# Reading mutations at the surface of an Hsp20 protein

A tyrosine on one of the target's strands offers its backbone for hydrogen bonding and its aromatic ring for packing. The target is an Hsp20/alpha crystallin family protein from Absicoccus, and an 85-residue minibinder lays its fifth strand alongside that tyrosine. Every structure and outcome here is computed, with no binding experiment behind it.

Target sequence: MKRERNLDLFHESNTMKTDIVEKDGNYIMKVEIPGFEKAEIHAELVNDYLYVRAEKPDTEHKKGTIIQRERSNRYSRRYYVGDGYNENDFKAHFENGILTIVFPDKKTEDQEKPREIKID

Starting binder: SEEEDIKSLEKVAEYIKTILGTDDVDINIKRDAETGKLYLEVTRNGRAIKIGPPLKSGSYTLDFEDTIFILNEKQFEKLIRKILQ

Computed backbone of the complex, before any changes:
């Protein structure tokens, strides 16, 4: 007897598996998004968070009755990157089911250093 | 190497106990079955987080409730208190 809840839409274990590497002052983020086209993938910076989502058109089954559904039409994930970024800091490309996002490491190098006030 | 990752994660485990001011926290080194990569699983007060080996810069990656956080040391400390305290 299965003990698992059968929520196939929510059990897609491959949803946006993410590797993050630091190299040469940048983060390189690789996000697995299999089965989507480039035009179906969106990345947005909102405040301190980077949002990645993938969506397929709803019209795929417009004229039929769905008898069984195991495929998810959308995935999303968010990434806390902290303040100090704007959208132009991020360079992204999608190839072979992997979204690669490159952005500068602003965690340790770009903090304001103490600036001494001159005392006359 | 795997041995270096274990040592790194053990240091993070001690740091978390220091941040929380207690040993009353469940911390285990685990291996992801799919990728073979090591991570720290930390559970307290019904909340669980996963932490990868620290980056060479001293930054941390942390997964909580499907959000991945890229944190400096100060941000890591604050988030650990927020989630686990």
């Amino acid at each position: 007897m299965k003990r698992e809840r059968n929520l196939d839409l929510f059990h897609e274990s491959n949803t946006m598996k993410t590797d993050i590497v630091e190299k040469d002052g940048n983060y390189i983020m690789k996000v697995e998004i299999p089965g989507f086209e480039k035009a179906e993938i969106h990345a947005e910076l909102v405040n301190d968070y980077l949002y990645v989502r993938a969506e397929k058109p709803d019209t795929e089954h417009k004229k039929g009755t769905i008898i069984q559904r195991e495929r998810s039409n959308r995935y999303s994930r968010r990434y806390y990157v902290g303040d100090g970024y704007n959208e132009n800091d991020f360079k992204a490309h999608f190839e072979n089911g992997i979204l690669t996002i490159v952005f500068p490491d602003k965690k340790t190098e770009d903090q304001e250093k103490p600036r001494e006030i001159k005392i006359d | 190497s795997e041995e270096e990752d274990i040592k790194s994660l053990e240091k993070v485990a001690e740091y978390i106990k220091t941040i929380l001011g207690t040993d009353d926290v469940d911390i285990n080194i685990k291996r992801d079955a799919e990728t073979g990569k090591l991570y720290l699983e930390v559970t307290r007060n019904g909340r669980a987080i996963k932490i990868g080996p620290p980056l060479k810069s001293g930054s941390y990656t942390l997964d909580f409730e499907d959000t991945i956080f890229i944190l400096n040391e100060k941000q890591f400390e604050k988030l650990i208190r927020k989630i686990l305290q």

Each mutant is built on the baseline, the best binder so far, and replaces it only by ranking higher. Residues belong to the binder unless marked as the target's.

## I68W and Q75M

Problem. I68, on strand 5, nestles against target T18, R77 and Y79 and pairs its backbone with target R78 and Y80. Q75, in helix 2, hydrogen-bonds to target K107. How should I68W/Q75M rank against the baseline?

Solution. Far below it in predicted binding, with no reliable placement on the target. Tryptophan may be too bulky to permit strand pairing, though Q75M could share the blame.

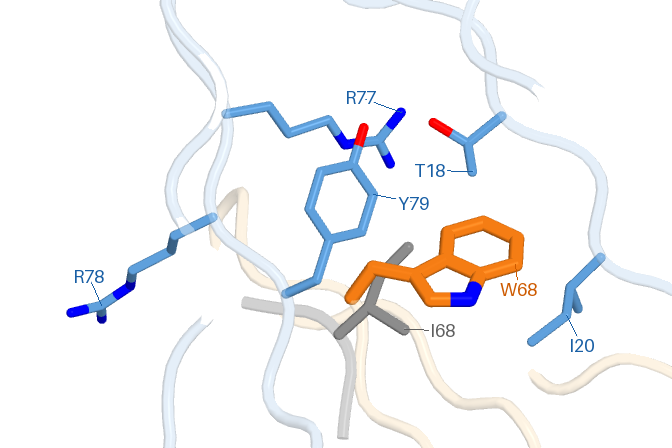
I68W near target T18, R77 and Y79, with the old side chain gray, the new one orange and target residues blue. These views use one predicted model apiece and draw its polar contacts as dashes; the description keeps to bonds found in a majority of the models.

## E34D

Problem. Loop residue E34 forms a salt bridge with target K17. Is E34D worth synthesizing for tighter binding?

Solution. Probably not; predicted binding looks unchanged. Aspartate keeps the bridge, suggesting that the loop accommodates a shorter acid.

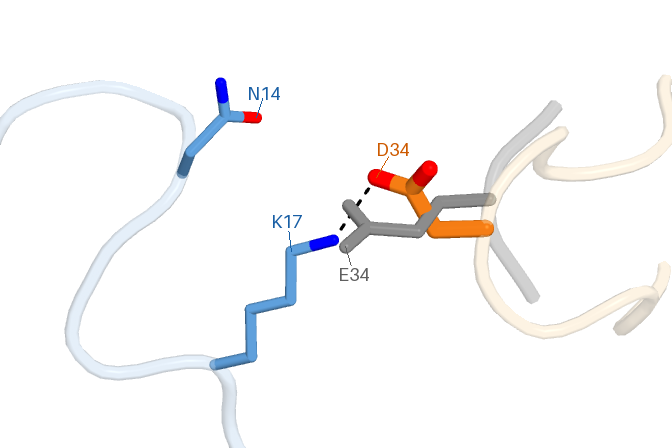
E34D beside target N14 and K17.

## I70R

Problem. I70, on strand 5, contacts target I20, Y27, F103 and K107, and its backbone hydrogen-bonds to target Y80 and K107. Is I70R affinity-enhancing, affinity-reducing or neutral?

Solution. Strongly affinity-reducing, by prediction. No convincing complex forms, probably because this largely hydrophobic patch cannot house a long, charged side chain.

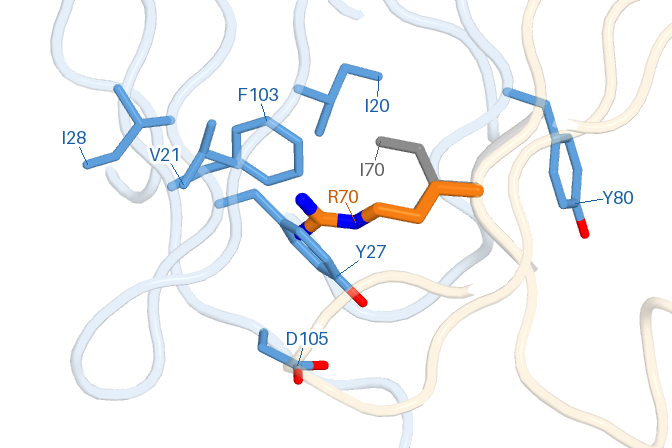
I70R laid onto the baseline's pose, among target I20, Y27 and F103.

## L71R

Problem. L71, also on strand 5, rests against target Y80. Does L71R reduce binding?

Solution. Yes, predicted binding falls sharply, and the binder's position becomes uncertain. The target's tyrosine likely favors a nonpolar neighbor here.

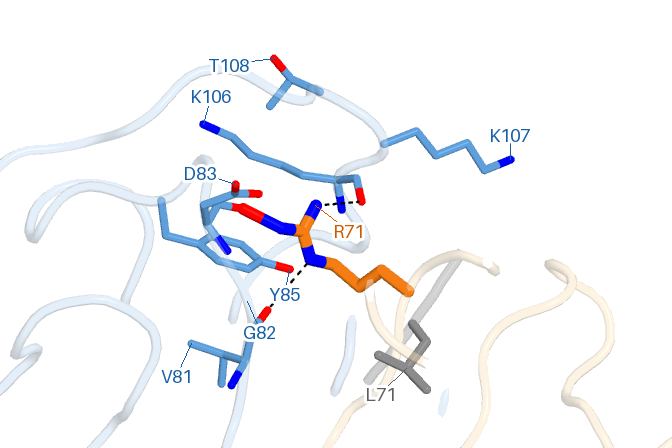
L71R near target V81, G82 and K107.

## I70V

Problem. I70V trims one carbon from the side chain that meets target I20, Y27, F103 and K107. Where should it rank?

Solution. Below the baseline in predicted binding. The binder moves, keeping its backbone pairing but losing contact with target I20 and F103 and a backbone hydrogen bond to target K107. Valine seems too short to fill the patch.

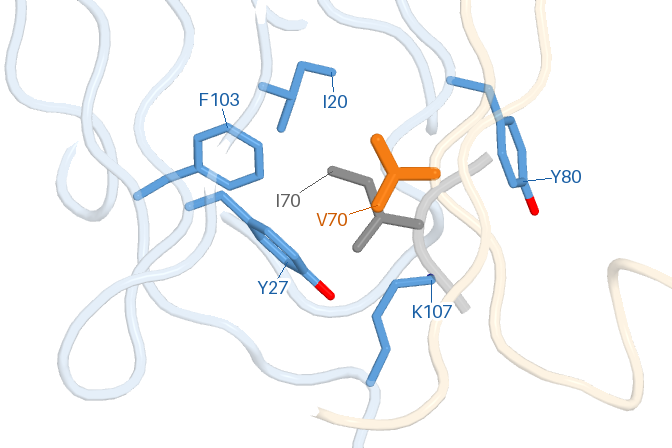
I70V with target I20, Y27, F103 and K107.

## K37N and I70V

Problem. K37, on strand 2, forms a salt bridge with target D19, while I70 occupies the hydrophobic patch. Is K37N/I70V worth making?

Solution. No, it is predicted to bind worse. The binder repositions, N37 has no stable partner, and Q75 releases target K107. V70 again misses target I20 and F103, which may suffice to explain the loss, leaving K37N's own effect unclear.

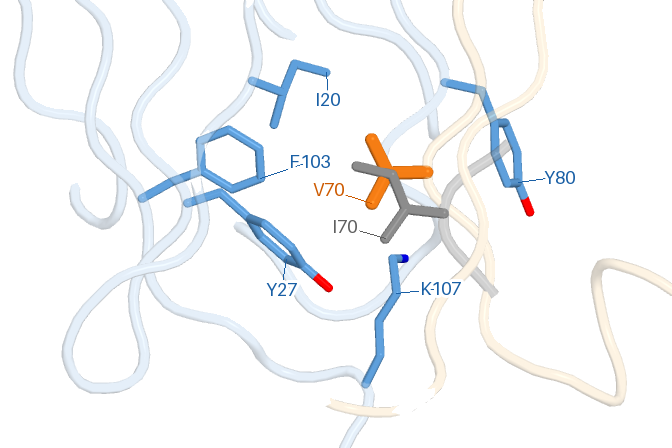
I70V in the double mutant, with target I20, Y27 and F103.

## A48G

Problem. A48, on strand 3, has no lasting contact with the target. How would you classify A48G's effect on affinity?

Solution. Affinity-enhancing, by prediction, so A48G joins the baseline. G48 only grazes target F10. Removing the methyl group may make room for that ring against the binder's sheet, but so faint a contact cannot establish the cause.

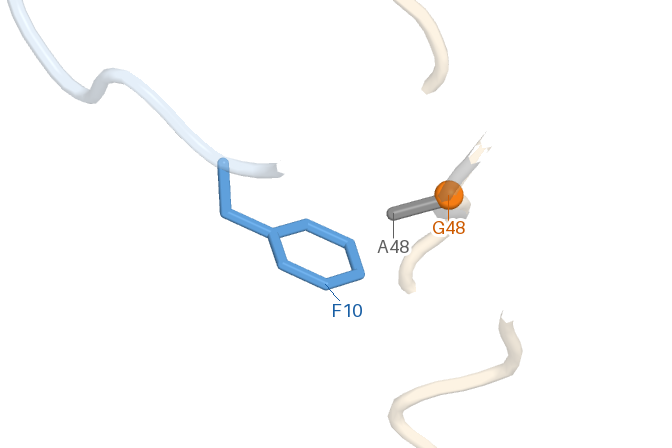
A48G near target F10, with the previous binder laid onto the new pose.

## Q75I

Problem. Q75 reaches from helix 2 to hydrogen-bond with target K107. Does Q75I reduce binding?

Solution. Yes, computed binding drops. I75 merely brushes target Y80, and target K107 also loses its bond to the I70 backbone. Glutamine's amide may hold that lysine in place, as a hydrocarbon cannot.

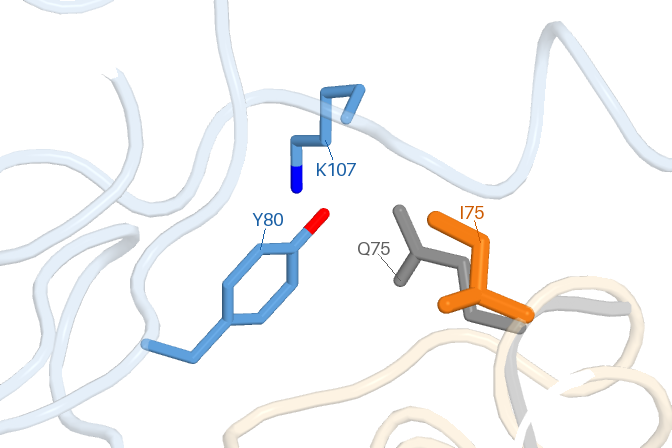
Q75I with target Y80 and K107.

## K50R and K74R

Problem. In this baseline, K50 on strand 3 lies against target F10 and forms a salt bridge with target E12. K74, in helix 2, bridges to target E112. How should K50R/K74R rank?

Solution. Level with the baseline in predicted binding, so neither mutation is kept. R50 preserves lysine's contacts, as suits another long cation. R74 loses its bridge and just skims target Q111, hinting that the bridge contributes little.

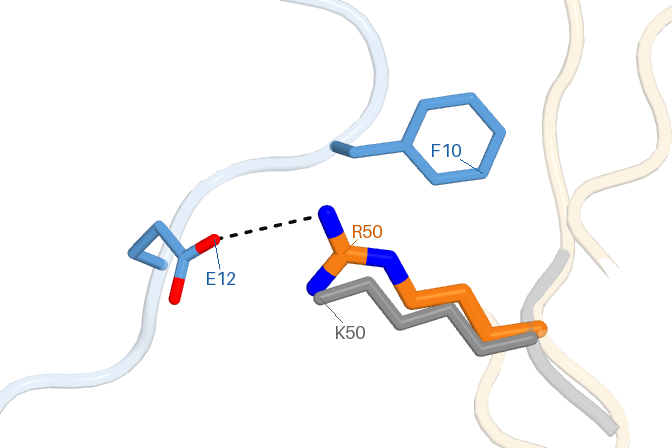
K50R beside target F10 and E12.

## S59W

Problem. Loop residue S59 hydrogen-bonds to target Y27. Is S59W worth synthesizing?

Solution. No, weaker binding is expected. W59 trades that bond for contact with target K107, while K56 and S57 lose their hydrogen bonds to target E22. The large ring probably displaces the loop.

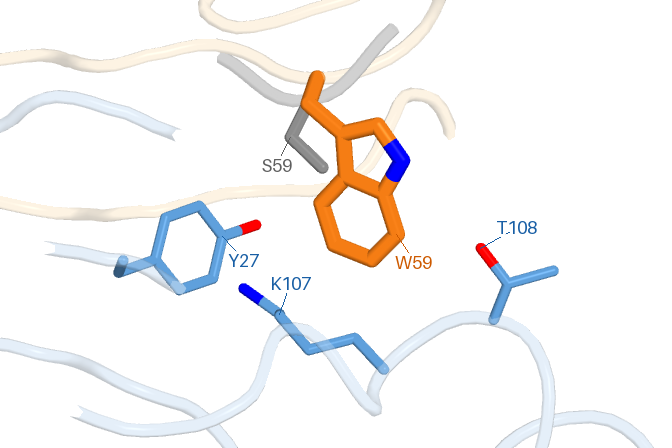
S59W with target Y27, K107 and T108.

## T61I and D63E

Problem. On strand 4, T61 has no regular target partner and D63 forms a salt bridge with target R77. Is T61I/D63E enhancing, reducing or neutral?

Solution. It is predicted to enhance affinity, and both mutations enter the baseline. I61 lightly meets target I20. E63 keeps the bridge despite approaching the like-charged target E12, and the K56 backbone releases target E22. Added nonpolar surface or longer reach could help, but neither mutation is tested alone.

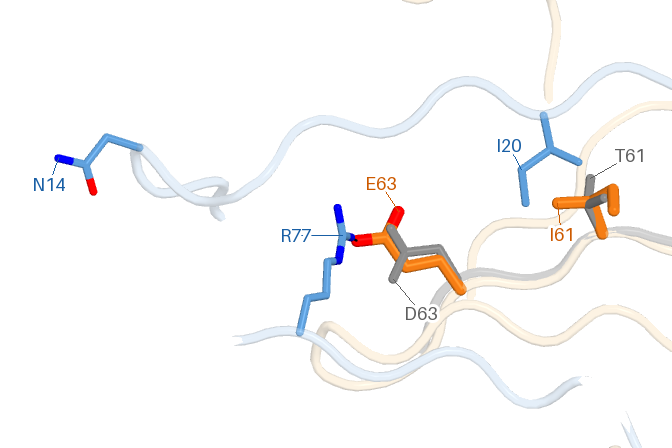
T61I and D63E with target N14, I20 and R77.

## E34F and N72T

Problem. E34 pairs with the charge of target K17, and N72, in another loop, leans on target K107. Does E34F/N72T reduce binding?

Solution. Yes, modelled binding weakens. Both positions keep their partners, but F34 cannot form a salt bridge. E41 and T43 leave target F10, and T43 leaves target L9. These losses apparently outweigh K37 bridging to target D19 and I61 settling against target I20. Neither mutation can be singled out.

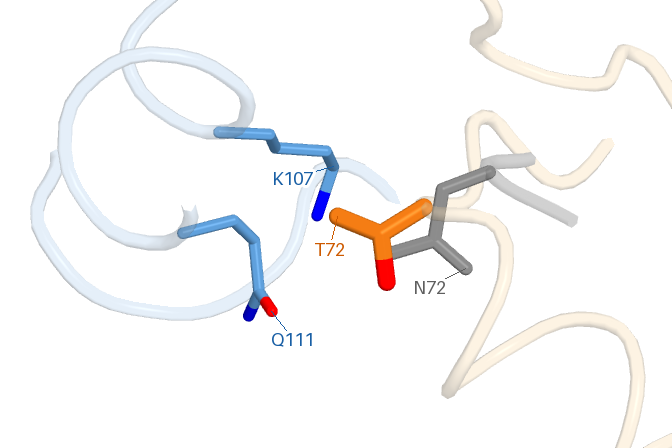
N72T near target K107 and Q111.

## E63D and F69I

Problem. E63 bridges to target R77, and F69, on strand 5, lies against target Y80. Where should E63D/F69I rank?

Solution. Far below the baseline in predicted binding. Those contacts survive and I61 closes on target I20, but the binder moves: E41 and T43 lose target F10, and the D66 backbone loses target R77. The aromatic ring may help seat the strand, although shortening E63 could also contribute.

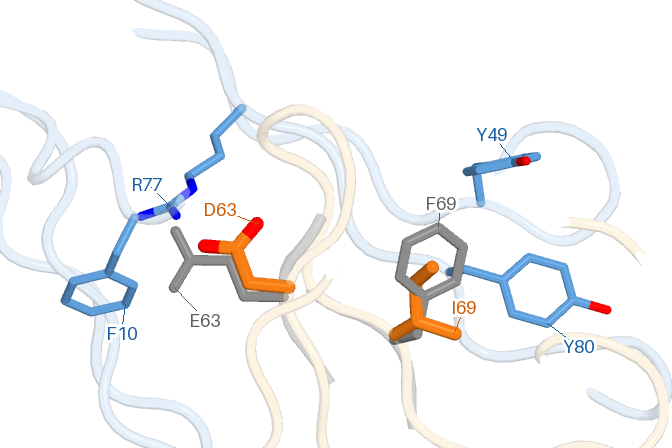
E63D and F69I with target F10, Y49, R77 and Y80.

## S59N and D66S

Problem. S59 hydrogen-bonds to target Y27. Loop residue D66 holds target R77 through packing, a salt bridge and a backbone hydrogen bond. Is S59N/D66S worth making for tighter binding?

Solution. Probably not; computed binding is about the same, and the baseline stands. N59 keeps the bond, adds another to target D105 and touches target K107. S66 retains only the backbone bond, and L55 leaves target Y27. Gains and losses may cancel.

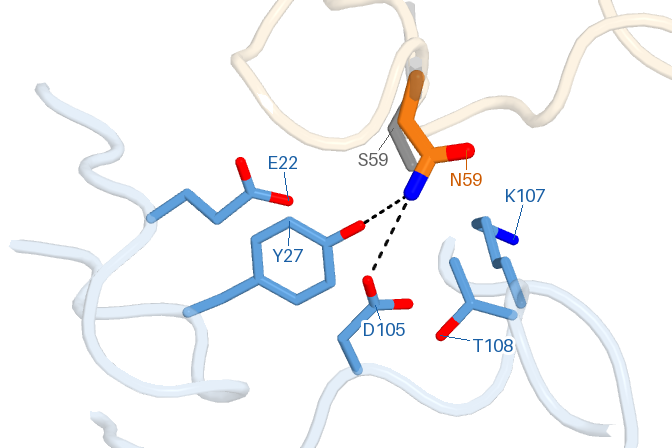
S59N with target Y27, D105 and K107.

## S57R

Problem. Loop residue S57 hydrogen-bonds to target E22 through both backbone and side chain. How would you classify S57R?

Solution. Affinity-reducing, by prediction. Despite its complementary charge, R57 finds no lasting partner. The binder resettles, gaining contacts with target D19, I20 and E22 through other residues while losing some at target L9 and F10. Serine's short reach likely suits this loop's bonding geometry.

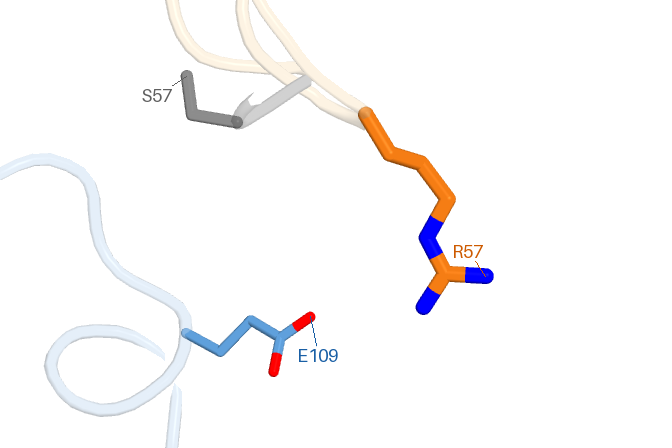
S57R near target E109, with the previous binder laid onto the new pose.

## E41T and Q75P

Problem. E41, on strand 2, rests against target F10, and Q75 hydrogen-bonds to target K107. Does E41T/Q75P reduce binding?

Solution. Yes, predicted binding declines, although T41 keeps its contact, K37 gains target D19 and I61 presses on target I20. P75 has no stable partner, and the I70 backbone releases target K107. The echo of Q75I points toward the missing amide, and proline may also strain the helix, but E41T is not excluded.

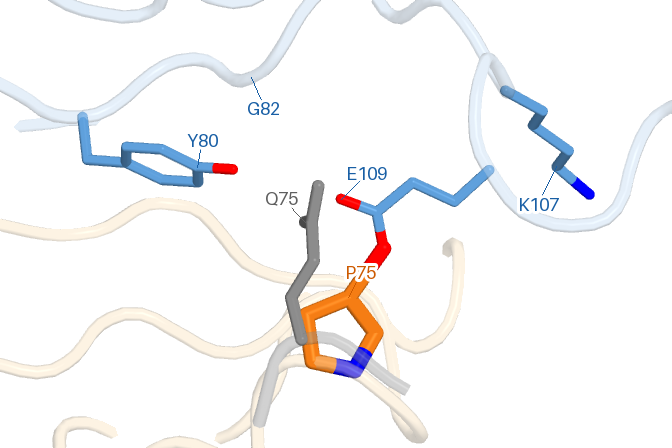
Q75P near target Y80 and K107.

## What this target wants

The best design carries A48G, T61I and D63E. Its predicted binding ranks far above the start's, with a confidently modelled interface.

Final binder: SEEEDIKSLEKVAEYIKTILGTDDVDINIKRDAETGKLYLEVTRNGRGIKIGPPLKSGSYILEFEDTIFILNEKQFEKLIRKILQ

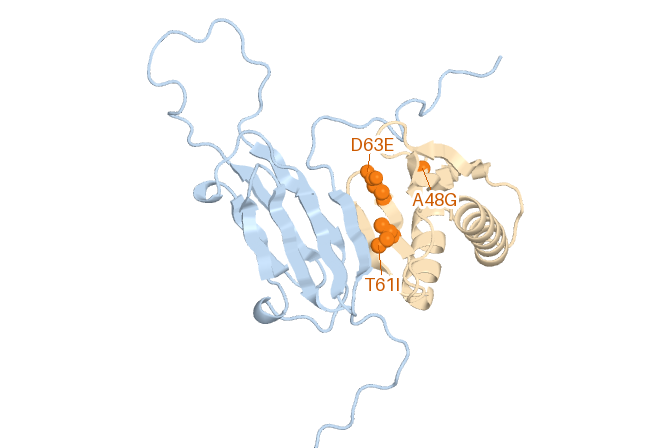
The final complex, with the target pale blue, the binder pale orange and side chains that differ from the start as orange spheres.

The predictions favor a hydrophobic strand paired with the backbone of target R78 and Y80. Isoleucine at 70 reaches target I20 and F103, where valine falls short and arginine fares far worse. L71 likewise should not become arginine. Keeping I68 moderate in size and F69 aromatic looks prudent, though that evidence comes from double mutants.

Around this strand, the predictions favor compact hydrogen-bonding residues at 57 and 59 for target E22 and Y27, and glutamine at 75 for target K107. Bulky or nonpolar replacements at these positions are best avoided. Acids at 34 and 63 suit target K17 and R77, and a long cation at 50 suits target F10 and E12. Finally, the predictions favor I61 together with E63, and glycine at 48 in a sheet where E41, T43 and K50 cradle target F10.